Target, a bacterial cysteine-rich CPCC domain-containing protein: MLVSSILNSEVMMVRYTCPCCGYQTLEEEPPGTYDICRICFWENDGVQFDDPDYEGGANTVSLRQAQQNYIQFGASERLFCDDVRKPNKHDRKDPDWRPFSSKLT

Starting nanobody, numbered sequentially along the chain: QVQLQESGGGLVQAGGSLRLSCAASGSIGDIIKFTWYRQAPGKQREWVATMTKGGIITYASSVEGRFTLSRDNAKNTVYLQMNSLKPEDTAVYYCNLIQEYDSYWGQGTQVTVSS

Modelled complex:
Amino acid sequence: MLVSSILNSEVMMVRYTCPCCGYQTLEEEPPGTYDICRICFWENDGVQFDDPDYEGGANTVSLRQAQQNYIQFGASERLFCDDVRKPNKHDRKDPDWRPFSSKLT
Amino acid sequence: QVQLQESGGGLVQAGGSLRLSCAASGSIGDIIKFTWYRQAPGKQREWVATMTKGGIITYASSVEGRFTLSRDNAKNTVYLQMNSLKPEDTAVYYCNLIQEYDSYWGQGTQVTVSS
């Protein structure tokens, strides 16, 4: 059985991985671009990328917290739940992306 | 389509004050975030302050207590009041607006703080 290839899909524009949700939605290469992921609404703040627990950046929550928020309710912050777009079959999740471990309390 | 126009920059002595404005025009709907960024020569762009829907305002630690973000909804304009200015505040200041799925940028306004 031959595996058919998808024609022309290889020429699609390069997208970069959102560090919050793992989907390849960013148009500019991180870090520090302030690009917004439309799936989870994470803003790509370079300081928060370099320090995943830093809460004092462009996002009111840390990157680690934003990842947990996305898992729990589908956005980086609860305020944005009605503004985000759910992923569909045309969105690509980076196979090498992994969320940070949640901190135990 | 949204256009942003920054204004209010200029030359000021250390310890002085300036008020920047960012006026939004065009197809204005429900604004999600207004953000001020700044970029000094030879440095990366730096986040300064954000107003998020619901009235949440946050500041970078380097400006907290000195800068105040406010909004005039009737004019679709945000203001950045900058007090106790320091030479390290010298930069081009950019405003950014997020509405729906789109990000819009102004052209920037220069702020120069002399020692």

Every structure and outcome here reflects a computed view of the interface, and none comes from an experiment.

## Variant 1: Ser103

The predicted verdict on glutamine in place of the binder's Ser103 is beneficial. In CDR3, serine makes no steady target contact. Glutamine hydrogen-bonds to the backbone of target Tyr34 and Ile36 and rests against Ile36, probably because its longer side chain brings an amide within reach of that strand. This variant becomes the reference, the design carried forward.

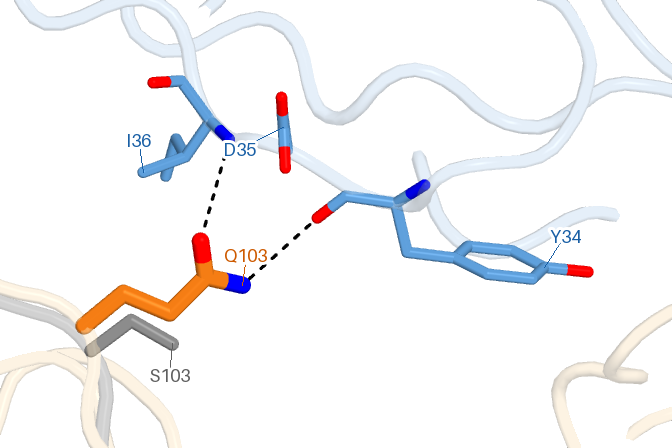
Glutamine (orange) in place of Ser103 (gray), with target Tyr34, Asp35 and Ile36 in blue. In every panel, a dashed line is a polar contact in that particular model; the text goes by what most predictions agree on, which may be fewer bonds.

## Variant 2: Ile32 and Tyr101

Leucine in place of Ile32, with tryptophan in place of Tyr101, is expected to leave the nanobody less able to bind. In CDR1, leucine keeps target Phe41 and Asp83 but loses Phe80. In CDR3, tryptophan retains tyrosine's contacts with target Arg38 and Arg85 and adds a hydrogen bond to the Asp83 backbone. Binder Gln103 stops packing against target Ile36. The lost packing may outweigh the new bond, though neither mutation is isolated. Both are dropped.

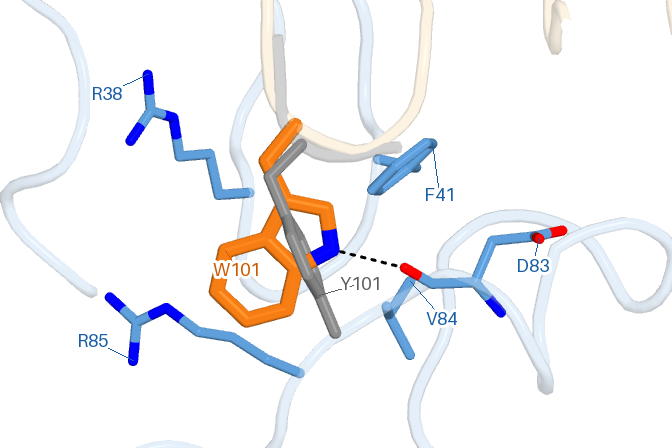
Tryptophan in place of Tyr101, with target Arg38, Asp83 and Arg85.

## Variant 3: Lys33

The binder receives glutamine in place of Lys33, and the predicted outcome is a steep decline in binding. This CDR1 lysine forms a salt bridge with target Glu43 and lies against Phe80. The variant cannot be placed reliably on the target, plausibly because a neutral amide cannot reproduce that pairing. Lysine stays.

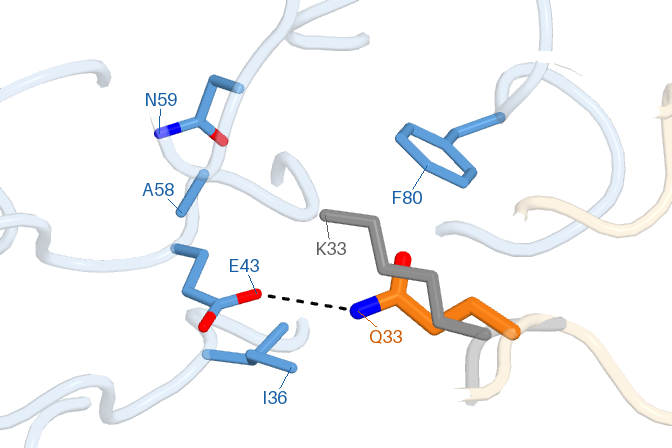
Glutamine in place of Lys33, with target Glu43 and Phe80.

## Variant 4: Lys33

Modelling suggests that tyrosine in place of the binder's Lys33 greatly loosens binding relative to the reference. No dependable complex emerges. An aromatic ring could in principle suit target Phe80, but it is bulky and offers Glu43 no countercharge. The reference stands.

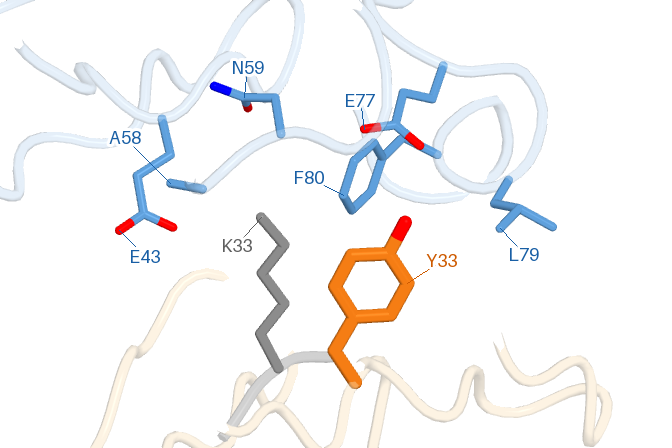
Tyrosine in place of Lys33, with target Glu43, Leu79 and Phe80.

## Variant 5: Lys33 and Lys53

For glycine in place of Lys33 and tyrosine in place of Lys53, the computed verdict is strongly detrimental. In the reference, CDR2's Lys53 pairs with target Asp83, touches Leu79 and hydrogen-bonds to its backbone. The binder thus gives up two salt-bridging side chains, but its placement is too uncertain to trace new contacts. Neither mutation is kept.

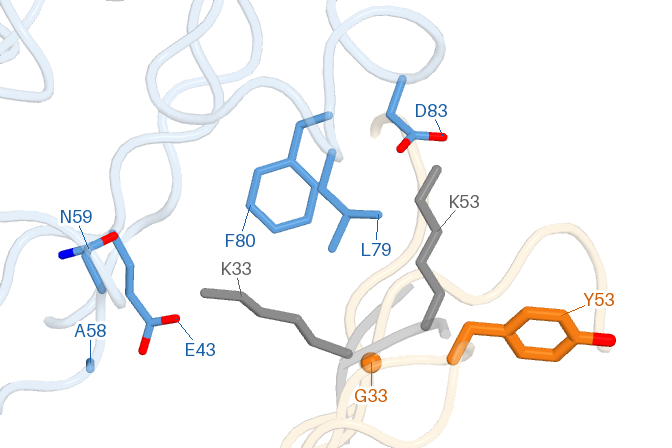
Glycine in place of Lys33 and tyrosine in place of Lys53, overlaid on the reference pose, with target Glu43, Leu79 and Asp83.

## Variant 6: Lys33

Arginine in place of Lys33 is predicted to leave the nanobody far less able to bind. The positive charge survives, yet no convincing binding arrangement does. Charge alone therefore seems insufficient: the space by target Glu43 and Phe80 may fit lysine's compact ammonium tip better than a broad guanidinium group. Lysine is retained.

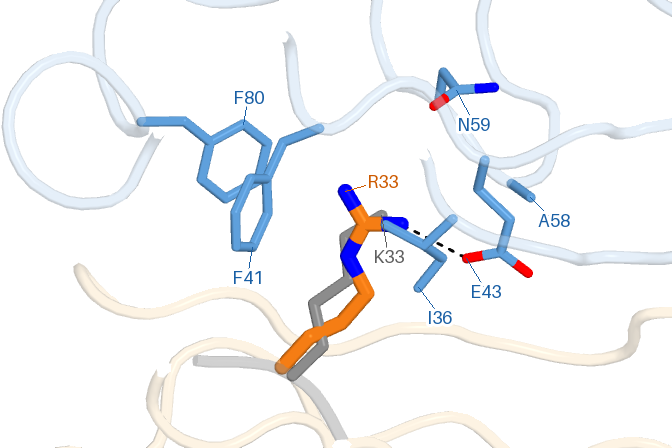
Arginine in place of Lys33, with target Phe41, Glu43 and Phe80.

## Variant 7: Ile32 and Ile98

The binder takes phenylalanine in place of Ile32 and serine in place of Ile98, and predicted binding falls sharply. Both isoleucines touch target Phe41 in the reference, and Ile98, in CDR3, also meets target Ile36. The variant's position is unresolved. Crowding by the ring or lost hydrophobic cover with serine could be responsible, and both mutations are discarded.

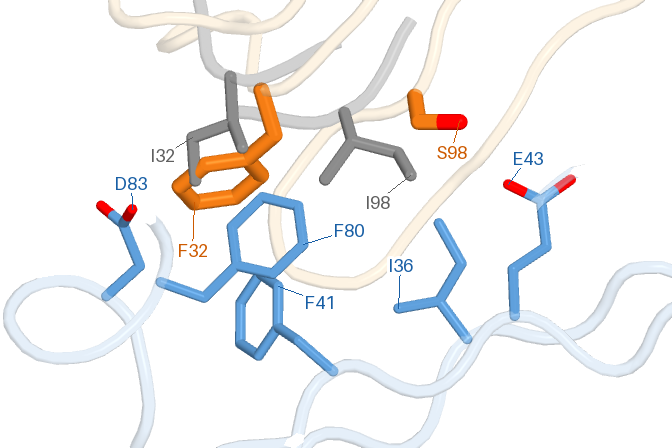
Phenylalanine in place of Ile32 and serine in place of Ile98, with target Ile36, Phe41 and Phe80.

## Variant 8: Lys53 and Tyr101

The modelled complex suggests that valine in place of Lys53, with arginine in place of Tyr101, leaves binding about the same. Valine forfeits the salt bridge to target Asp83 and the hydrogen bond to Leu79, which it only grazes. Binder Thr52 also loses Leu79. Arginine keeps tyrosine's contacts, reaches target Phe41 and hydrogen-bonds to the backbone of Asp83 and Val84. Gains in CDR3 may offset losses in CDR2. The reference is unchanged.

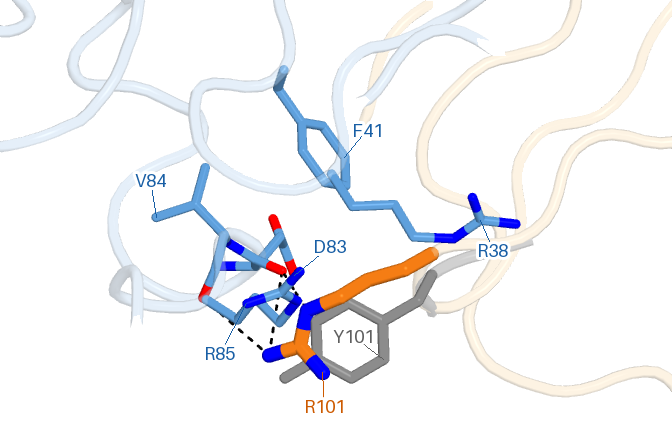
Arginine in place of Tyr101, with target Arg38, Phe41, Asp83 and Val84.

## Variant 9: Ile32 and Asp102

Arginine in place of Ile32, with glutamate in place of Asp102, is computed to be highly detrimental. Arginine gains a salt bridge to target Asp83 and keeps Phe41, but both it and binder Thr52 lose target Phe80. In CDR3, glutamate preserves aspartate's salt bridge to target Arg38. Uncovering Phe80 may contribute, though the contacts do not fully explain so large a drop. The pair is set aside.

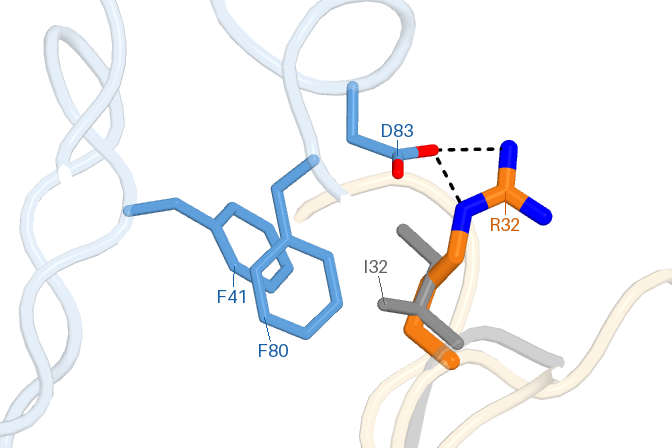
Arginine in place of Ile32, with target Phe41, Phe80 and Asp83.

## Variant 10: Lys33 and Ile56

Tyrosine in place of Lys33, with tryptophan in place of Ile56, is expected to leave the nanobody much less able to bind. Ile56, in CDR2, only brushes target Leu79, and the variant gives no trustworthy structure in which to judge tryptophan. The tyrosine is already damaging alone, and tryptophan does not rescue it. Neither carries forward.

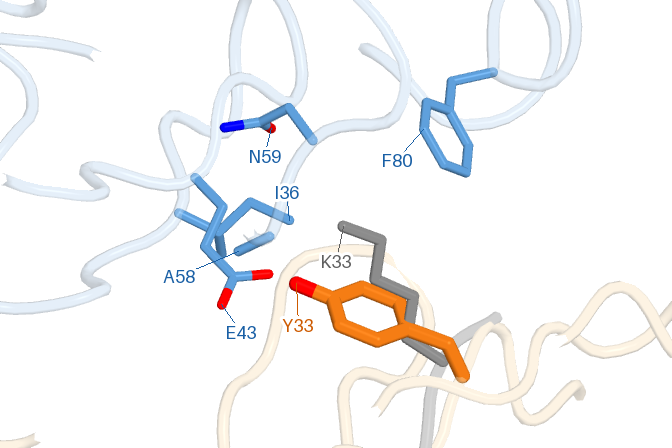
Tyrosine in place of Lys33, overlaid on the reference pose, with target Glu43 and Phe80.

## Variant 11: Ile32 and Lys33

Two mutations enter the binder: valine in place of Ile32 and arginine in place of Lys33. The predicted result is a large decline, with no settled binding geometry. Valine shortens a side chain that meets target Phe41 and Phe80, but arginine alone could account for the loss. The reference holds.

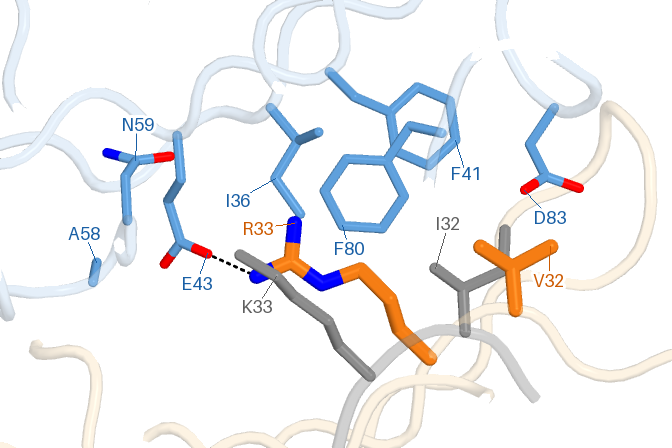
Valine in place of Ile32 and arginine in place of Lys33, with target Phe41, Glu43 and Phe80.

## Variant 12: Lys33 and Asp102

Modelling indicates that glutamate in place of Lys33, with threonine in place of Asp102, weakens binding severely. The new contacts cannot be read with confidence. Glutamate would presumably face a like charge at target Glu43, while threonine cannot form a salt bridge with target Arg38. Both are dropped.

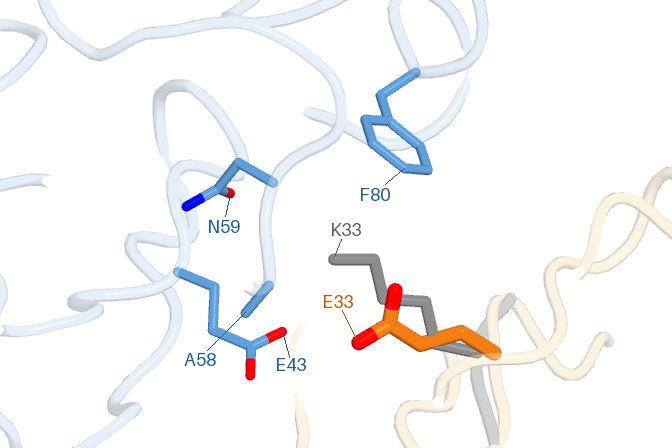
Glutamate in place of Lys33, overlaid on the reference pose, with target Glu43 and Phe80.

## Variant 13: Lys33 and Lys53

The predicted verdict on valine in place of Lys33 and arginine in place of Lys53 is heavily detrimental. The binder finds no reliable placement. Arginine might still pair with target Asp83, but short, nonpolar valine cannot replace lysine's link to target Glu43. Both lysines remain.

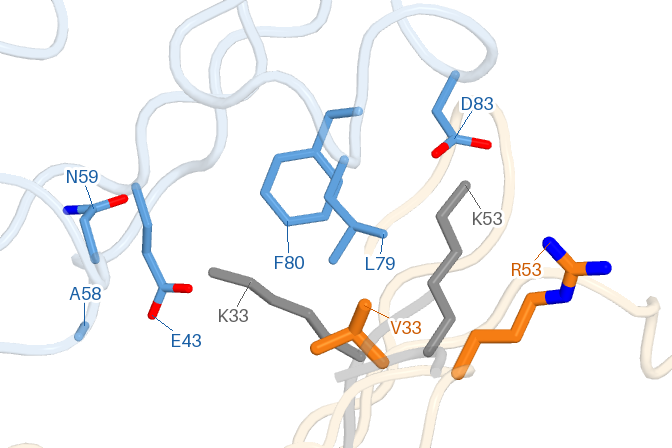
Valine in place of Lys33 and arginine in place of Lys53, overlaid on the reference pose, with target Glu43 and Asp83.

## Variant 14: Thr52 and Glu100

Arginine in place of Thr52, with lysine in place of Glu100, is expected to leave the nanobody better able to bind. In CDR2, arginine keeps threonine's packing against target Leu79 and Phe80, adding a salt bridge to Glu77 and a hydrogen bond to the Ala58 backbone. In CDR3, Glu100 only skims target Phe41, and lysine has no lasting contact. Binder Tyr101 loses target Arg85. Arginine's added bonds offer a plausible explanation, but the charge reversal may also matter. The pair enters the reference.

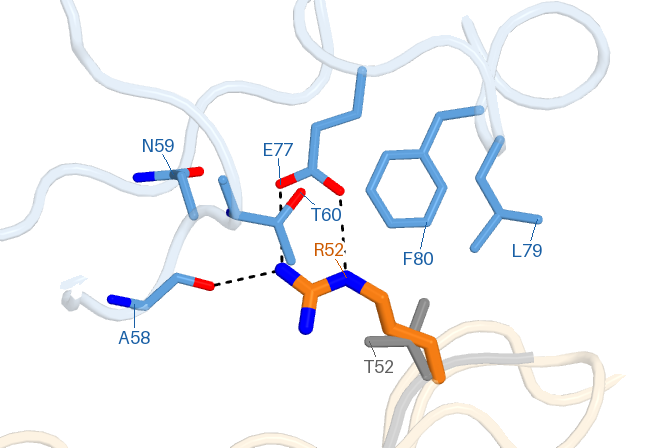
Arginine in place of Thr52, with target Ala58, Glu77, Leu79 and Phe80.

## Variant 15: Ile98 and Tyr101

The binder receives leucine in place of Ile98 and glutamine in place of Tyr101, and predicted binding improves. Leucine preserves the hydrophobic contact with target Ile36 and Phe41. Glutamine keeps the backbone hydrogen bond and packing with target Arg38, regains Arg85 and hydrogen-bonds to the Asp83 backbone. A flexible amide may suit this polar patch, although leucine's share is unknown. Both join the reference.

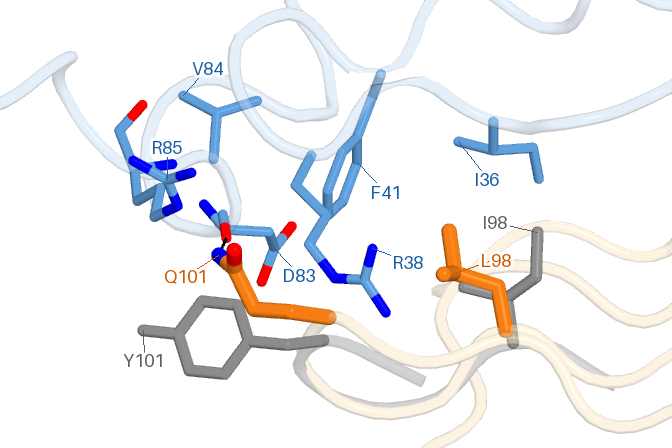
Leucine in place of Ile98 and glutamine in place of Tyr101, with target Ile36, Arg38, Phe41 and Asp83.

## Variant 16: Ile32 and Ile56

The modelled complex suggests that leucine in place of Ile32, with lysine in place of Ile56, makes little difference to binding. Leucine again keeps target Phe41 and Asp83 but loses Phe80. Binder Ile56 now rests on target Leu79 in the reference, whereas lysine merely grazes target Thr60. Binder Gln101 loses target Arg85. The contacts do not explain why these losses cost so little. Neither mutation is adopted.

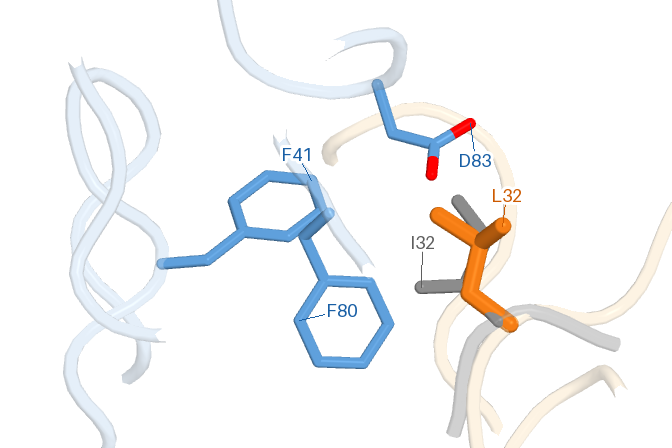
Leucine in place of Ile32, with target Phe41, Phe80 and Asp83.

## What the predictions favor

Variant 15 is the best design, with far better predicted binding than the start. It carries the new residues Arg52, Leu98, Lys100, Gln101 and Gln103.

Final sequence: QVQLQESGGGLVQAGGSLRLSCAASGSIGDIIKFTWYRQAPGKQREWVATMRKGGIITYASSVEGRFTLSRDNAKNTVYLQMNSLKPEDTAVYYCNLLQKQDQYWGQGTQVTVSS

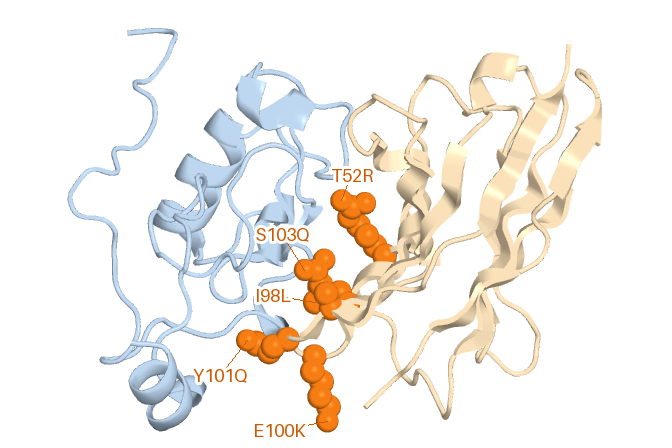
The final complex, with the target pale blue, the binder pale orange and side chains that differ from the start as orange spheres.

The predictions most consistently favor lysine at binder position 33, paired with target Glu43 beside Phe80. They favor aliphatic side chains at binder positions 32 and 98, covering target Ile36, Phe41 and Phe80. Framework Tyr37, Arg45 and Trp47 contact target Tyr34, and an acid at binder position 102 pairs with target Arg38, though none of these is tested alone.

Predicted gains come with long polar side chains that add bonds while preserving packing. Binder Gln103, reaching the target's strand backbone, is the only isolated case. Binder Arg52, against target Glu77, and binder Gln101, against the target's Asp83 backbone, each arrive with a second mutation.

The predictions argue against any tested replacement of binder Lys33, even arginine. They also counsel caution with bulky or charged residues at position 32 and a small polar one at 98, though that evidence comes only from paired mutations.